Biochemist: A glutamate on one helix of the target is ringed by the antibody's heavy-chain loops. The target is an HPF/RaiA family ribosome-associated protein from Polaromonas sp.

Its sequence is: MQVIFESRQPWLEELREFALRRVRQTTRPLGWLAPRARVRLSHVQGAHNGIDKRCEVELTAEGAGTVVITSIARDWGSALQSALARAVRALLLKLQPPHPPRRTIACQR

The starting antibody Fv is: VH: QVQLKESGPGLVAPSQSLSITCTVSGFSVTDSGVHWVRQPPGKGLEWLGVIYASGRIVYNSALMSRLSINRDNSKSQVFLKLNSLQTDDTAIYYCARLDIDISPMFHYWGQGTLVTVSA VL: DIQMTQSPASLSASVGETVTITCRASENVDYGLAWYQHKQGKSPQLLVYNDPYKAEGVPSRFSGSGSGTQFSLKINSLQPEDFGSYYCQHLSDYTSTFGGGTKLEIK

Here is the predicted structure of the unmutated complex.
């Protein structure tokens, strides 16, 4: 699986290693799709109520296209896990055709 | 819990080598890097180098000709070796780790071990 | 490598006073600056980082400020337990650099 990291933080090596481990753990069920991931890490500064780590995850796979999910949390683990889990779910939903409403539910008594 | 503990030789002669072991618990050395810092008596803190989770090593450029860092993942140990010792290598030696989940700063330190370089 | 010049080298103050310690970087450091307290016989302790963040359990009387090349640590209402040495530090992809330190002595 190809993973590309982008970060504005000065300590890229340890943050990259941390993020890569989390990406691999969370995307393991998608190994058969050989998806590509782009992860963008940044800080959000402002009034403190636990929001200061921003993680954007872009997952791309053949047949499903691309999903982009952003999560913000007080720590990288929470932001990454949320963004990755939501991105994996969104990608899987794009592989399934929409289900039409069952017309017969109202007609069958 | 994350813990680090240094073990060193105490007293070493000049021109010899020192070896210090950092034993870690509460994390794997393949999940987090381990940094080395020293403090000579009456002086400030000096960063020596790091071995990252990947195994990549970076040294303080002023010392890199004499310094080596290695690890043994199965023993949860990181090793510091400093060659061609001088008396000004006398210091308290620390190993330290980031809490990268929160910040890229040294949240975890060992207790330190004093190494004296004296004839 | 970025150099960190810390001042003053030593400082004496009374309990209840407010003190300020400064750190100058040789180049712009937008992120990755921290302040540590180091008491004799103890390991260094992280105080504040990436202004205005504080490490867990650090009293509210400690505050960091600054940007670019100029940074300060302020201690309001100095307490007896605050004596010791203080260091600024910059951590980058390749190296880490500490300031020369400030010894704070309580009168």
């Amino acid at each position: 699986m190809q993973v590309i990291f982008e970060s504005r933080q000065p300590w890229l090596e340890e943050l990259r290693e941390f993020a890569l481990r989390r990406v691999r753990q969370t995307t393991r069920p998608l190994g058969w799709l050989a998806p590509r991931a782009r992860v963008r890490l940044s800080h959000v500064q402002g009034a403190h109520n636990g929001i200061d780590k921003r993680c954007e995850v872009e997952l791309t796979a053949e047949g499903a296209g691309t999903v982009v999910i952003t999560s913000i949390a007080r720590d990288w683990g929470s932001a990454l896990q949320s963004a990755l889990a939501r991105a994996v779910r969104a990608l899987l939903l794009k592989l399934q055709p929409p289900h039409p409403p069952r017309r017969t539910i109202a007609c069958q008594r | 819990q994350v813990q680090l503990k240094e073990s060193g030789p105490g007293l070493v002669a000049p021109s010899q080598s020192l070896s210090i072991t950092c034993t870690v618990s509460g994390f794997s050395v393949t999940d987090s890097g381990v940094h080395w810092v020293r403090q000579p008596p009456g002086k400030g803190l000096e960063w020596l180098g790091v071995i990252y989770a990947s195994g990549r090593i970076v040294y303080n450029s002023a010392l890199m000709s004499r310094l080596s860092i290695n690890r043994d993942n199965s023993k949860s140990q990181v090793f510091l070796k400093l060659n061609s010792l001088q008396t000004d290598d006398t210091a308290i030696y620390y190993c330290a780790r980031l809490d990268i989940d929160i910040s890229p700063m040294f949240h975890y330190w060992g207790q330190g071990t004093l190494v004296t370089v004296s004839a | 490598d970025i150099q960190m010049t810390q001042s003053p080298a030593s400082l004496s103050a009374s309990v209840g006073e407010t003190v300020t310690i400064t750190c100058r970087a040789s180049e712009n450091v937008d992120y990755g600056l921290a302040w540590y307290q180091h008491k004799q016989g103890k390991s260094p302790q992280l105080l504040v980082y990436n202004d205005p963040y504080k490490a867990e359990g650090v009293p509210s009387r400690f505050s960091g400020s600054g940007s670019g090349t100029q940074f300060s640590l302020k201690i309001n209402s100095l307490q007896p337990e605050d004596f010791g040495s203080y260091y600024c530090q910059h951590l980058s992809d390749y190296t880490s650099t500490f300031g020369g330190g400030t010894k704070l002595e309580i009168k």

How should I read the results?

Structural biologist: All structures and binding effects here are computed, and none has been checked by experiment. H: and L: mark the heavy and light chains, each numbered sequentially. Unprefixed residues, like that glutamate, E14, are the target's.

Biochemist: Take H:Y52K with L:D93L. The CDR-H2 tyrosine lies against E13 and E14, and the CDR-L3 aspartate hydrogen-bonds to the W11 backbone.

Structural biologist: The mutant is expected to be a much weaker binder than the starting design. It has no reliable pose, and either mutation could be responsible.

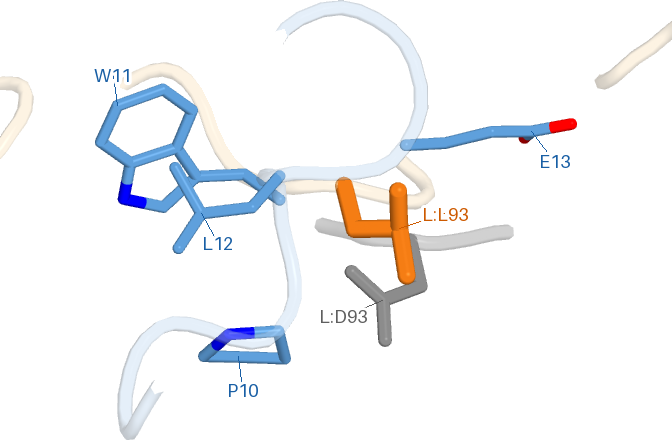
L:D93L near W11 and L12, with the old side chain gray, the new one orange and target residues blue. Each close-up shows one of several predicted models, with close polar atoms joined by dashes; the text goes by what most predictions agree on, which may be fewer bonds.

Biochemist: What about H:Y52T with L:S92R, whose serine only grazes W11?

Structural biologist: Together they are predicted to be neutral. Threonine keeps the E14 contact and hydrogen-bonds to E17, while the arginine finds no lasting partner. The H:A53 bond to E17 and the H:R56 salt bridge to E13 disappear, perhaps cancelling any gain.

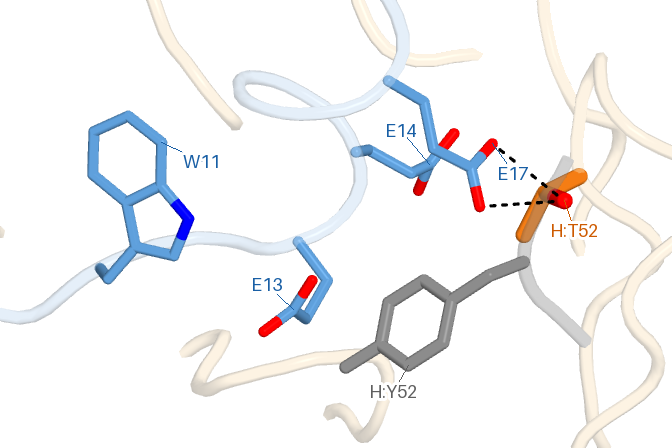
H:Y52T beside E13, E14 and E17.

Biochemist: And L:D93F alone, at the aspartate bonded to W11?

Structural biologist: It is inferior by the score, with an uncertain pose. Phenylalanine cannot accept a backbone hydrogen bond, which may explain the loss, as it might for leucine.

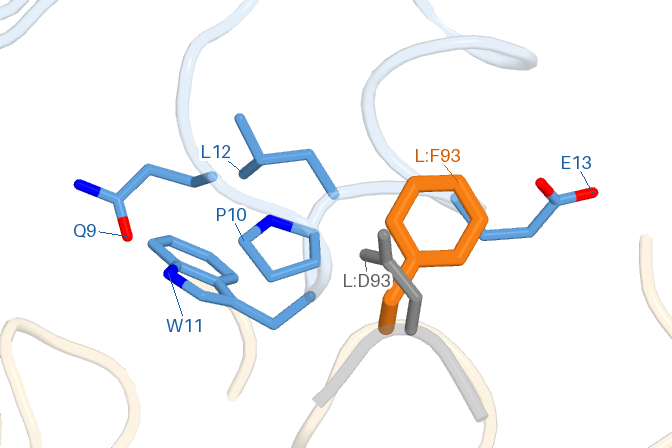
L:D93F near P10, W11 and L12.

Biochemist: In CDR-H3, consider H:L98I with H:D101Y. The leucine touches E14. The aspartate rests against F18 and the like-charged D75, and bonds to the W76 and G77 backbone.

Structural biologist: The pair is predicted to be deleterious. No dependable pose emerges, so crowding by the tyrosine is only a guess.

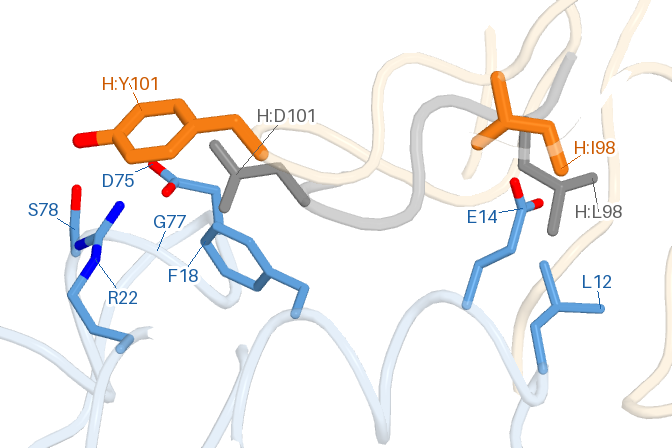
H:D101Y and H:L98I with E14, F18 and D75.

Biochemist: H:H35 in CDR-H1 hydrogen-bonds to E14, and H:I102 brushes K53. What do H:H35F and H:I102D do?

Structural biologist: This mutant is far inferior by the score and cannot be placed with confidence. Phenylalanine has no donor for E14, a plausible cause, though the aspartate may contribute.

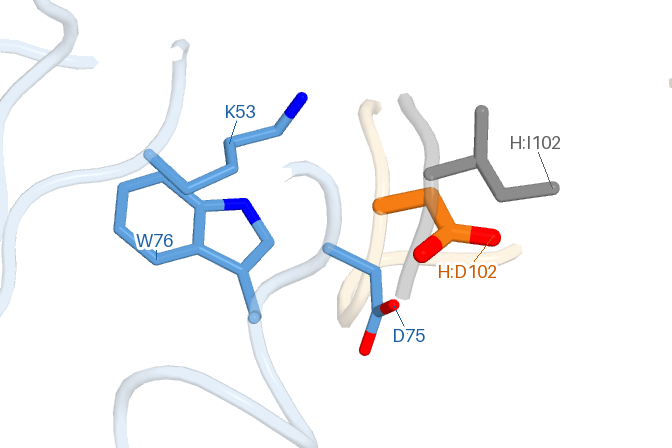
H:I102D near K53, D75 and W76, overlaid on the starting pose.

Biochemist: Try H:G33R with L:Y53H. The glycine's backbone bonds to E14, and the CDR-L2 tyrosine scarcely reaches D52.

Structural biologist: I expect a much weaker binder, again without a trustworthy pose. There may be no room for arginine beside E14, whatever its charge, but the mutations aren't separated.

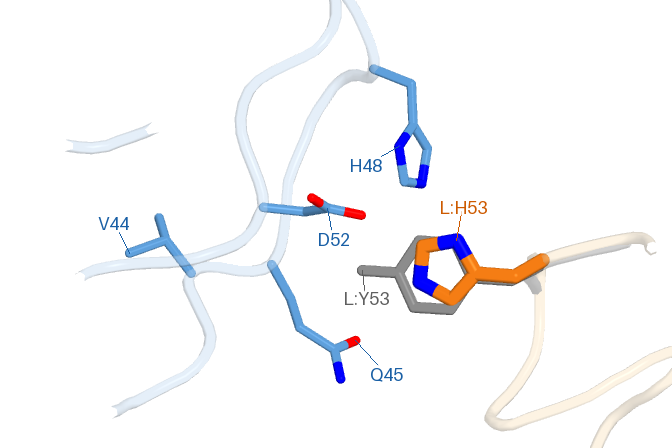
L:Y53H near H48 and D52, overlaid on the starting pose.

Biochemist: How does L:Y53R fare alone, replacing that same marginal contact?

Structural biologist: It is predicted to be beneficial and becomes the current lead. The arginine forms a salt bridge with D75 and bonds to the backbone of R74, lying against that residue despite their shared charge. H:D101 also trades its D75 contact for a salt bridge with R22. Better charge pairing probably accounts for the gain.

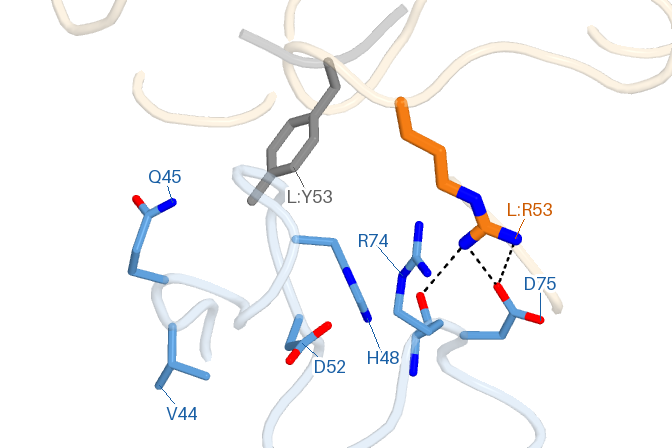
L:Y53R with D52, R74 and D75.

Biochemist: On that lead, H:H35E changes the histidine bonded to E14, and L:N28H changes a CDR-L1 residue with no stable contact.

Structural biologist: The combination is predicted to be strongly deleterious, and its pose is unresolved. Glutamate would likely repel E14. Both mutants lacking this histidine do badly, though each carries another mutation.

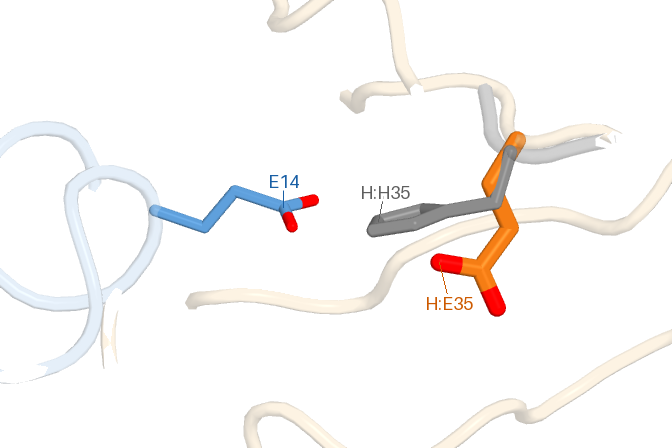
H:H35E beside E14, overlaid on the lead's pose.

Biochemist: What if H:Y52R alone replaces the ring against E13 and E14?

Structural biologist: It is expected to be a weaker binder. Arginine touches both glutamates but forms no salt bridge, while L:D51 gains bonds to I51 and R74. These contacts don't explain the decline.

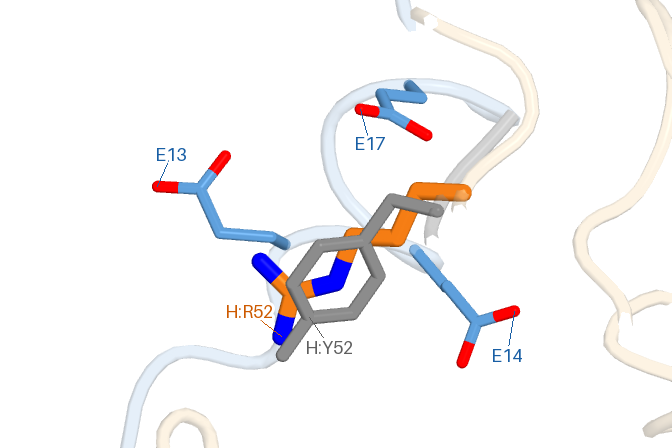
H:Y52R with E13, E14 and E17.

Biochemist: Neither H:S103 nor L:H90 keeps hold of the target. What of H:S103G with L:H90Q?

Structural biologist: The score is essentially level. Neither replacement engages the target, although H:D101 loses its R22 bridge and G77 bond and sits near D75 again.

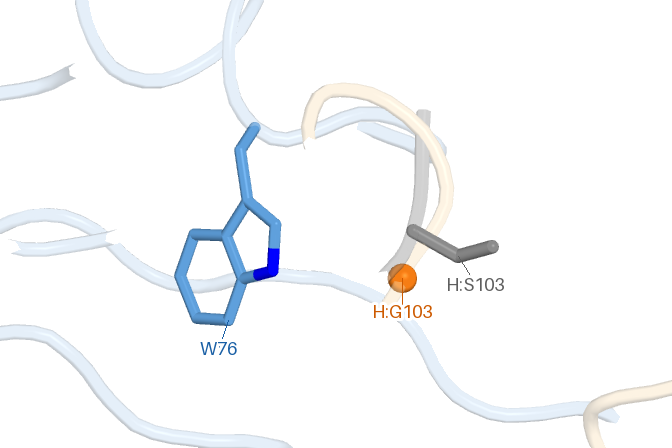
H:S103G near W76.

Biochemist: H:R56 in CDR-H2 forms a salt bridge with E13. How about H:R56W?

Structural biologist: That one is inferior by the score. Tryptophan lies against E13 without pairing with its charge. A large neutral ring seems a poor exchange here, despite new light-chain contacts with I51 and E13.

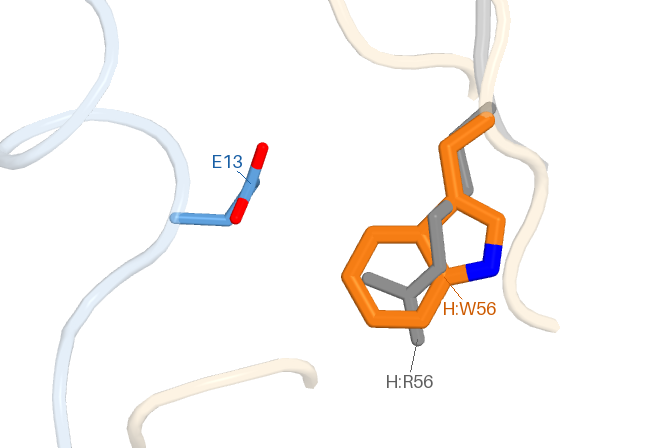
H:R56W beside E13.

Biochemist: Now H:D101G with L:Y94D. In the lead, the aspartate contacts F18, R22 and the W76 and G77 backbone. The CDR-L3 tyrosine has no consistent partner.

Structural biologist: The mutant is expected to be a stronger binder and takes over as the current lead. Glycine gives up F18 and R22 but keeps the backbone bonds, suggesting those matter more than the side chain. L:D94 makes no persistent contact, and the credit can't be divided.

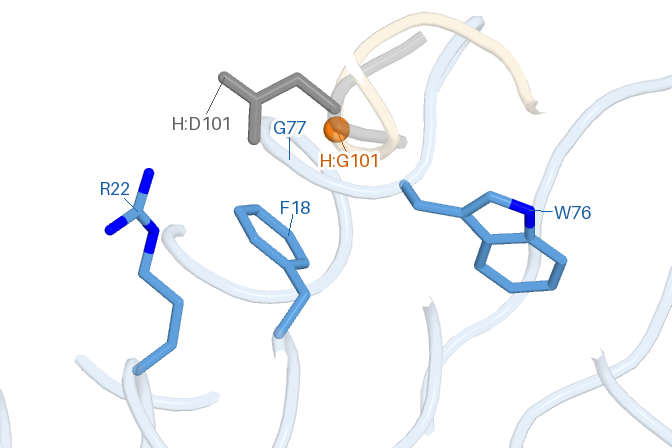
H:D101G with F18, R22, W76 and G77.

Biochemist: H:I100 nestles against E14, L15 and F18, while H:S103 remains unengaged. What follows from H:I100V with H:S103D?

Structural biologist: This is superior by the score, so both carry forward. Valine keeps the same neighbours, and the aspartate forms a salt bridge with K53. H:I102 gains contact with D75 and L:Y31 bonds to W76, while H:A53 lets go of E17. The bridge is a likely contributor, though it isn't isolated.

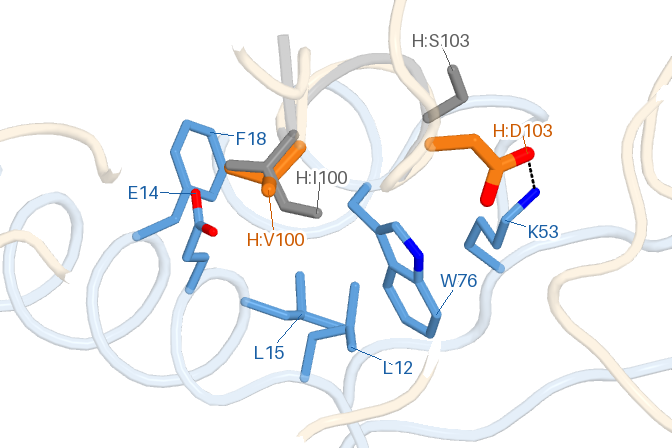
H:I100V and H:S103D with E14, L15, F18 and K53.

Biochemist: Suppose H:Y52R comes with H:R56S, replacing the ring on E13 and E14 and the arginine paired with E13.

Structural biologist: Together they are predicted to be beneficial, giving a new current lead. H:R52 lies against E13 and E17, and the serine just skims E17. L:D94 now bonds to the E13 and E14 backbone, as L:D93 loses contacts with L12 and E13. Since H:Y52R alone was unfavorable earlier, it may need the neighbouring arginine removed, or the intervening mutations.

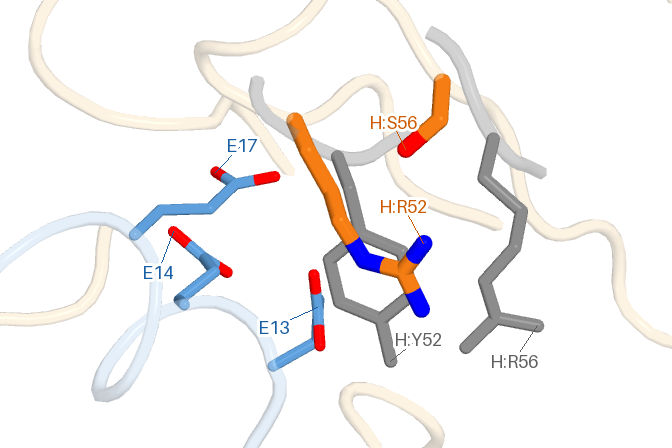
H:Y52R and H:R56S with E13, E14 and E17.

Biochemist: In CDR-H1, H:D31 meets R21 through packing, a backbone hydrogen bond and a salt bridge. What does H:D31S do?

Structural biologist: It is predicted to be neutral, and the lead stands. Serine still touches and hydrogen-bonds to R21, so the charge appears dispensable.

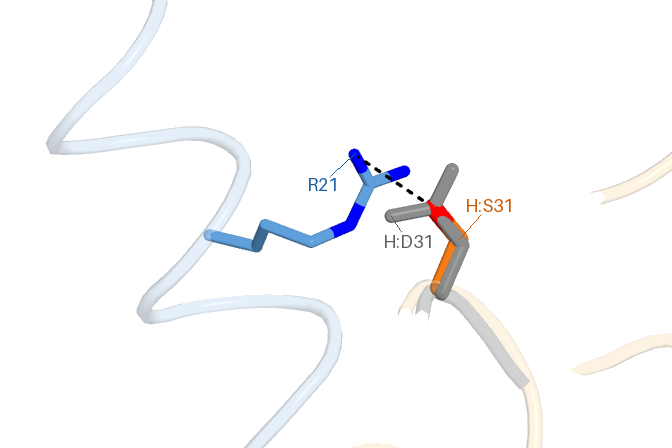
H:D31S beside R21.

Biochemist: H:S54 hydrogen-bonds to E17, and L:D51 rests on I51. What about H:S54R with L:D51N?

Structural biologist: The mutant is far inferior by the score. The pose shifts, with the arginine touching E17 but also approaching the positive R16. The asparagine leaves I51, and H:I102 loses its W76 backbone bond. Repulsion may contribute, and new light-chain contacts apparently don't compensate.

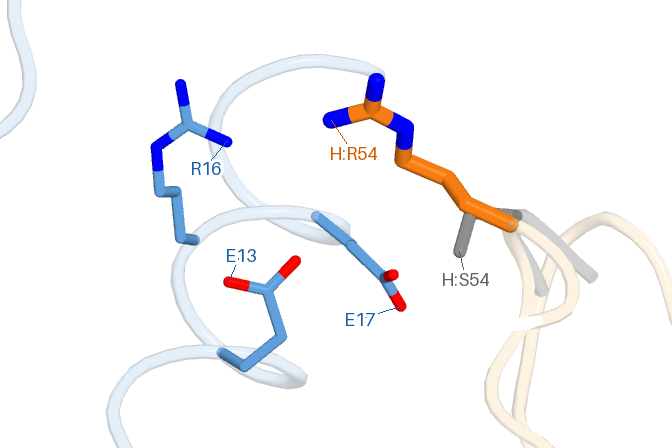
H:S54R with E13, R16 and E17.

Biochemist: And H:G101T with L:Y31V? The glycine bonds to the W76 and G77 backbone, and the CDR-L1 tyrosine leans on H43.

Structural biologist: A much weaker binder is expected. Threonine keeps those bonds and touches F18, and valine still reaches H43. But H:I102 loses D75 and W76, and H:D31 stops packing against R21. The branched threonine may distort the loop, or the lost ring may matter.

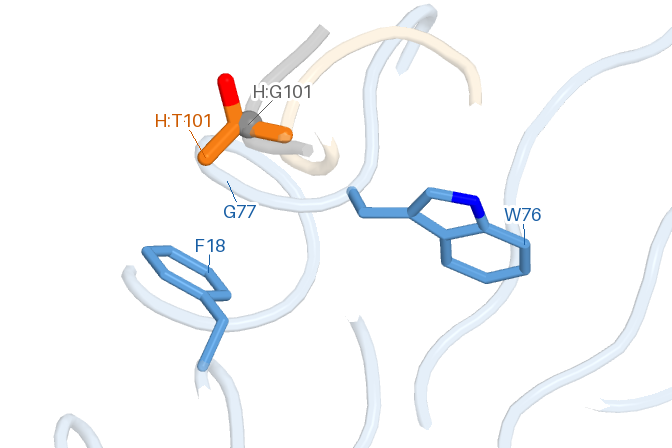
H:G101T with F18, W76 and G77.

Biochemist: Which design comes out best overall?

Structural biologist: The one carrying H:Y52R, H:R56S, H:I100V, H:D101G, H:S103D, L:Y53R and L:Y94D. It is expected to be a much stronger binder than the start, and its modelled interface is confident.

Its sequence is: VH: QVQLKESGPGLVAPSQSLSITCTVSGFSVTDSGVHWVRQPPGKGLEWLGVIRASGSIVYNSALMSRLSINRDNSKSQVFLKLNSLQTDDTAIYYCARLDVGIDPMFHYWGQGTLVTVSA VL: DIQMTQSPASLSASVGETVTITCRASENVDYGLAWYQHKQGKSPQLLVYNDPRKAEGVPSRFSGSGSGTQFSLKINSLQPEDFGSYYCQHLSDDTSTFGGGTKLEIK

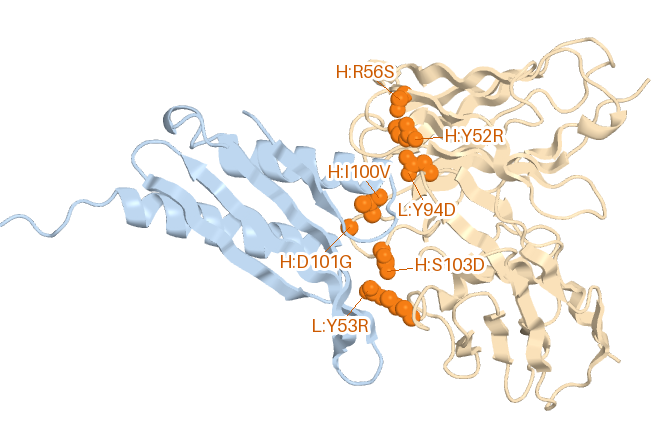
The final complex, with the target pale blue, the binder pale orange and side chains that differ from the start as orange spheres.

Biochemist: So what does this target want?

Structural biologist: The predictions favor keeping H:G33 and H:H35 as hydrogen-bond partners for E14, and a small polar H:S54 for E17. Aliphatic side chains at H:98 and H:100 cover E14, L15 and F18, while H:P104 and L:L91 meet L12. Glycine suits H:101, which joins H:I102 in backbone bonding along W76 and G77.

They also favor arginine at L:53 for D75, aspartate at H:103 for K53, and aspartate at L:94 for the E13 and E14 backbone. H:R52 does well alongside a small H:S56, and R21 accepts aspartate or serine at H:31.

Avoid phenylalanine at L:93 and tryptophan at H:56. With less certainty, since these mutations come in pairs, avoid bulk or negative charge at H:33 and H:35, arginine near R16, and tyrosine or threonine at H:101.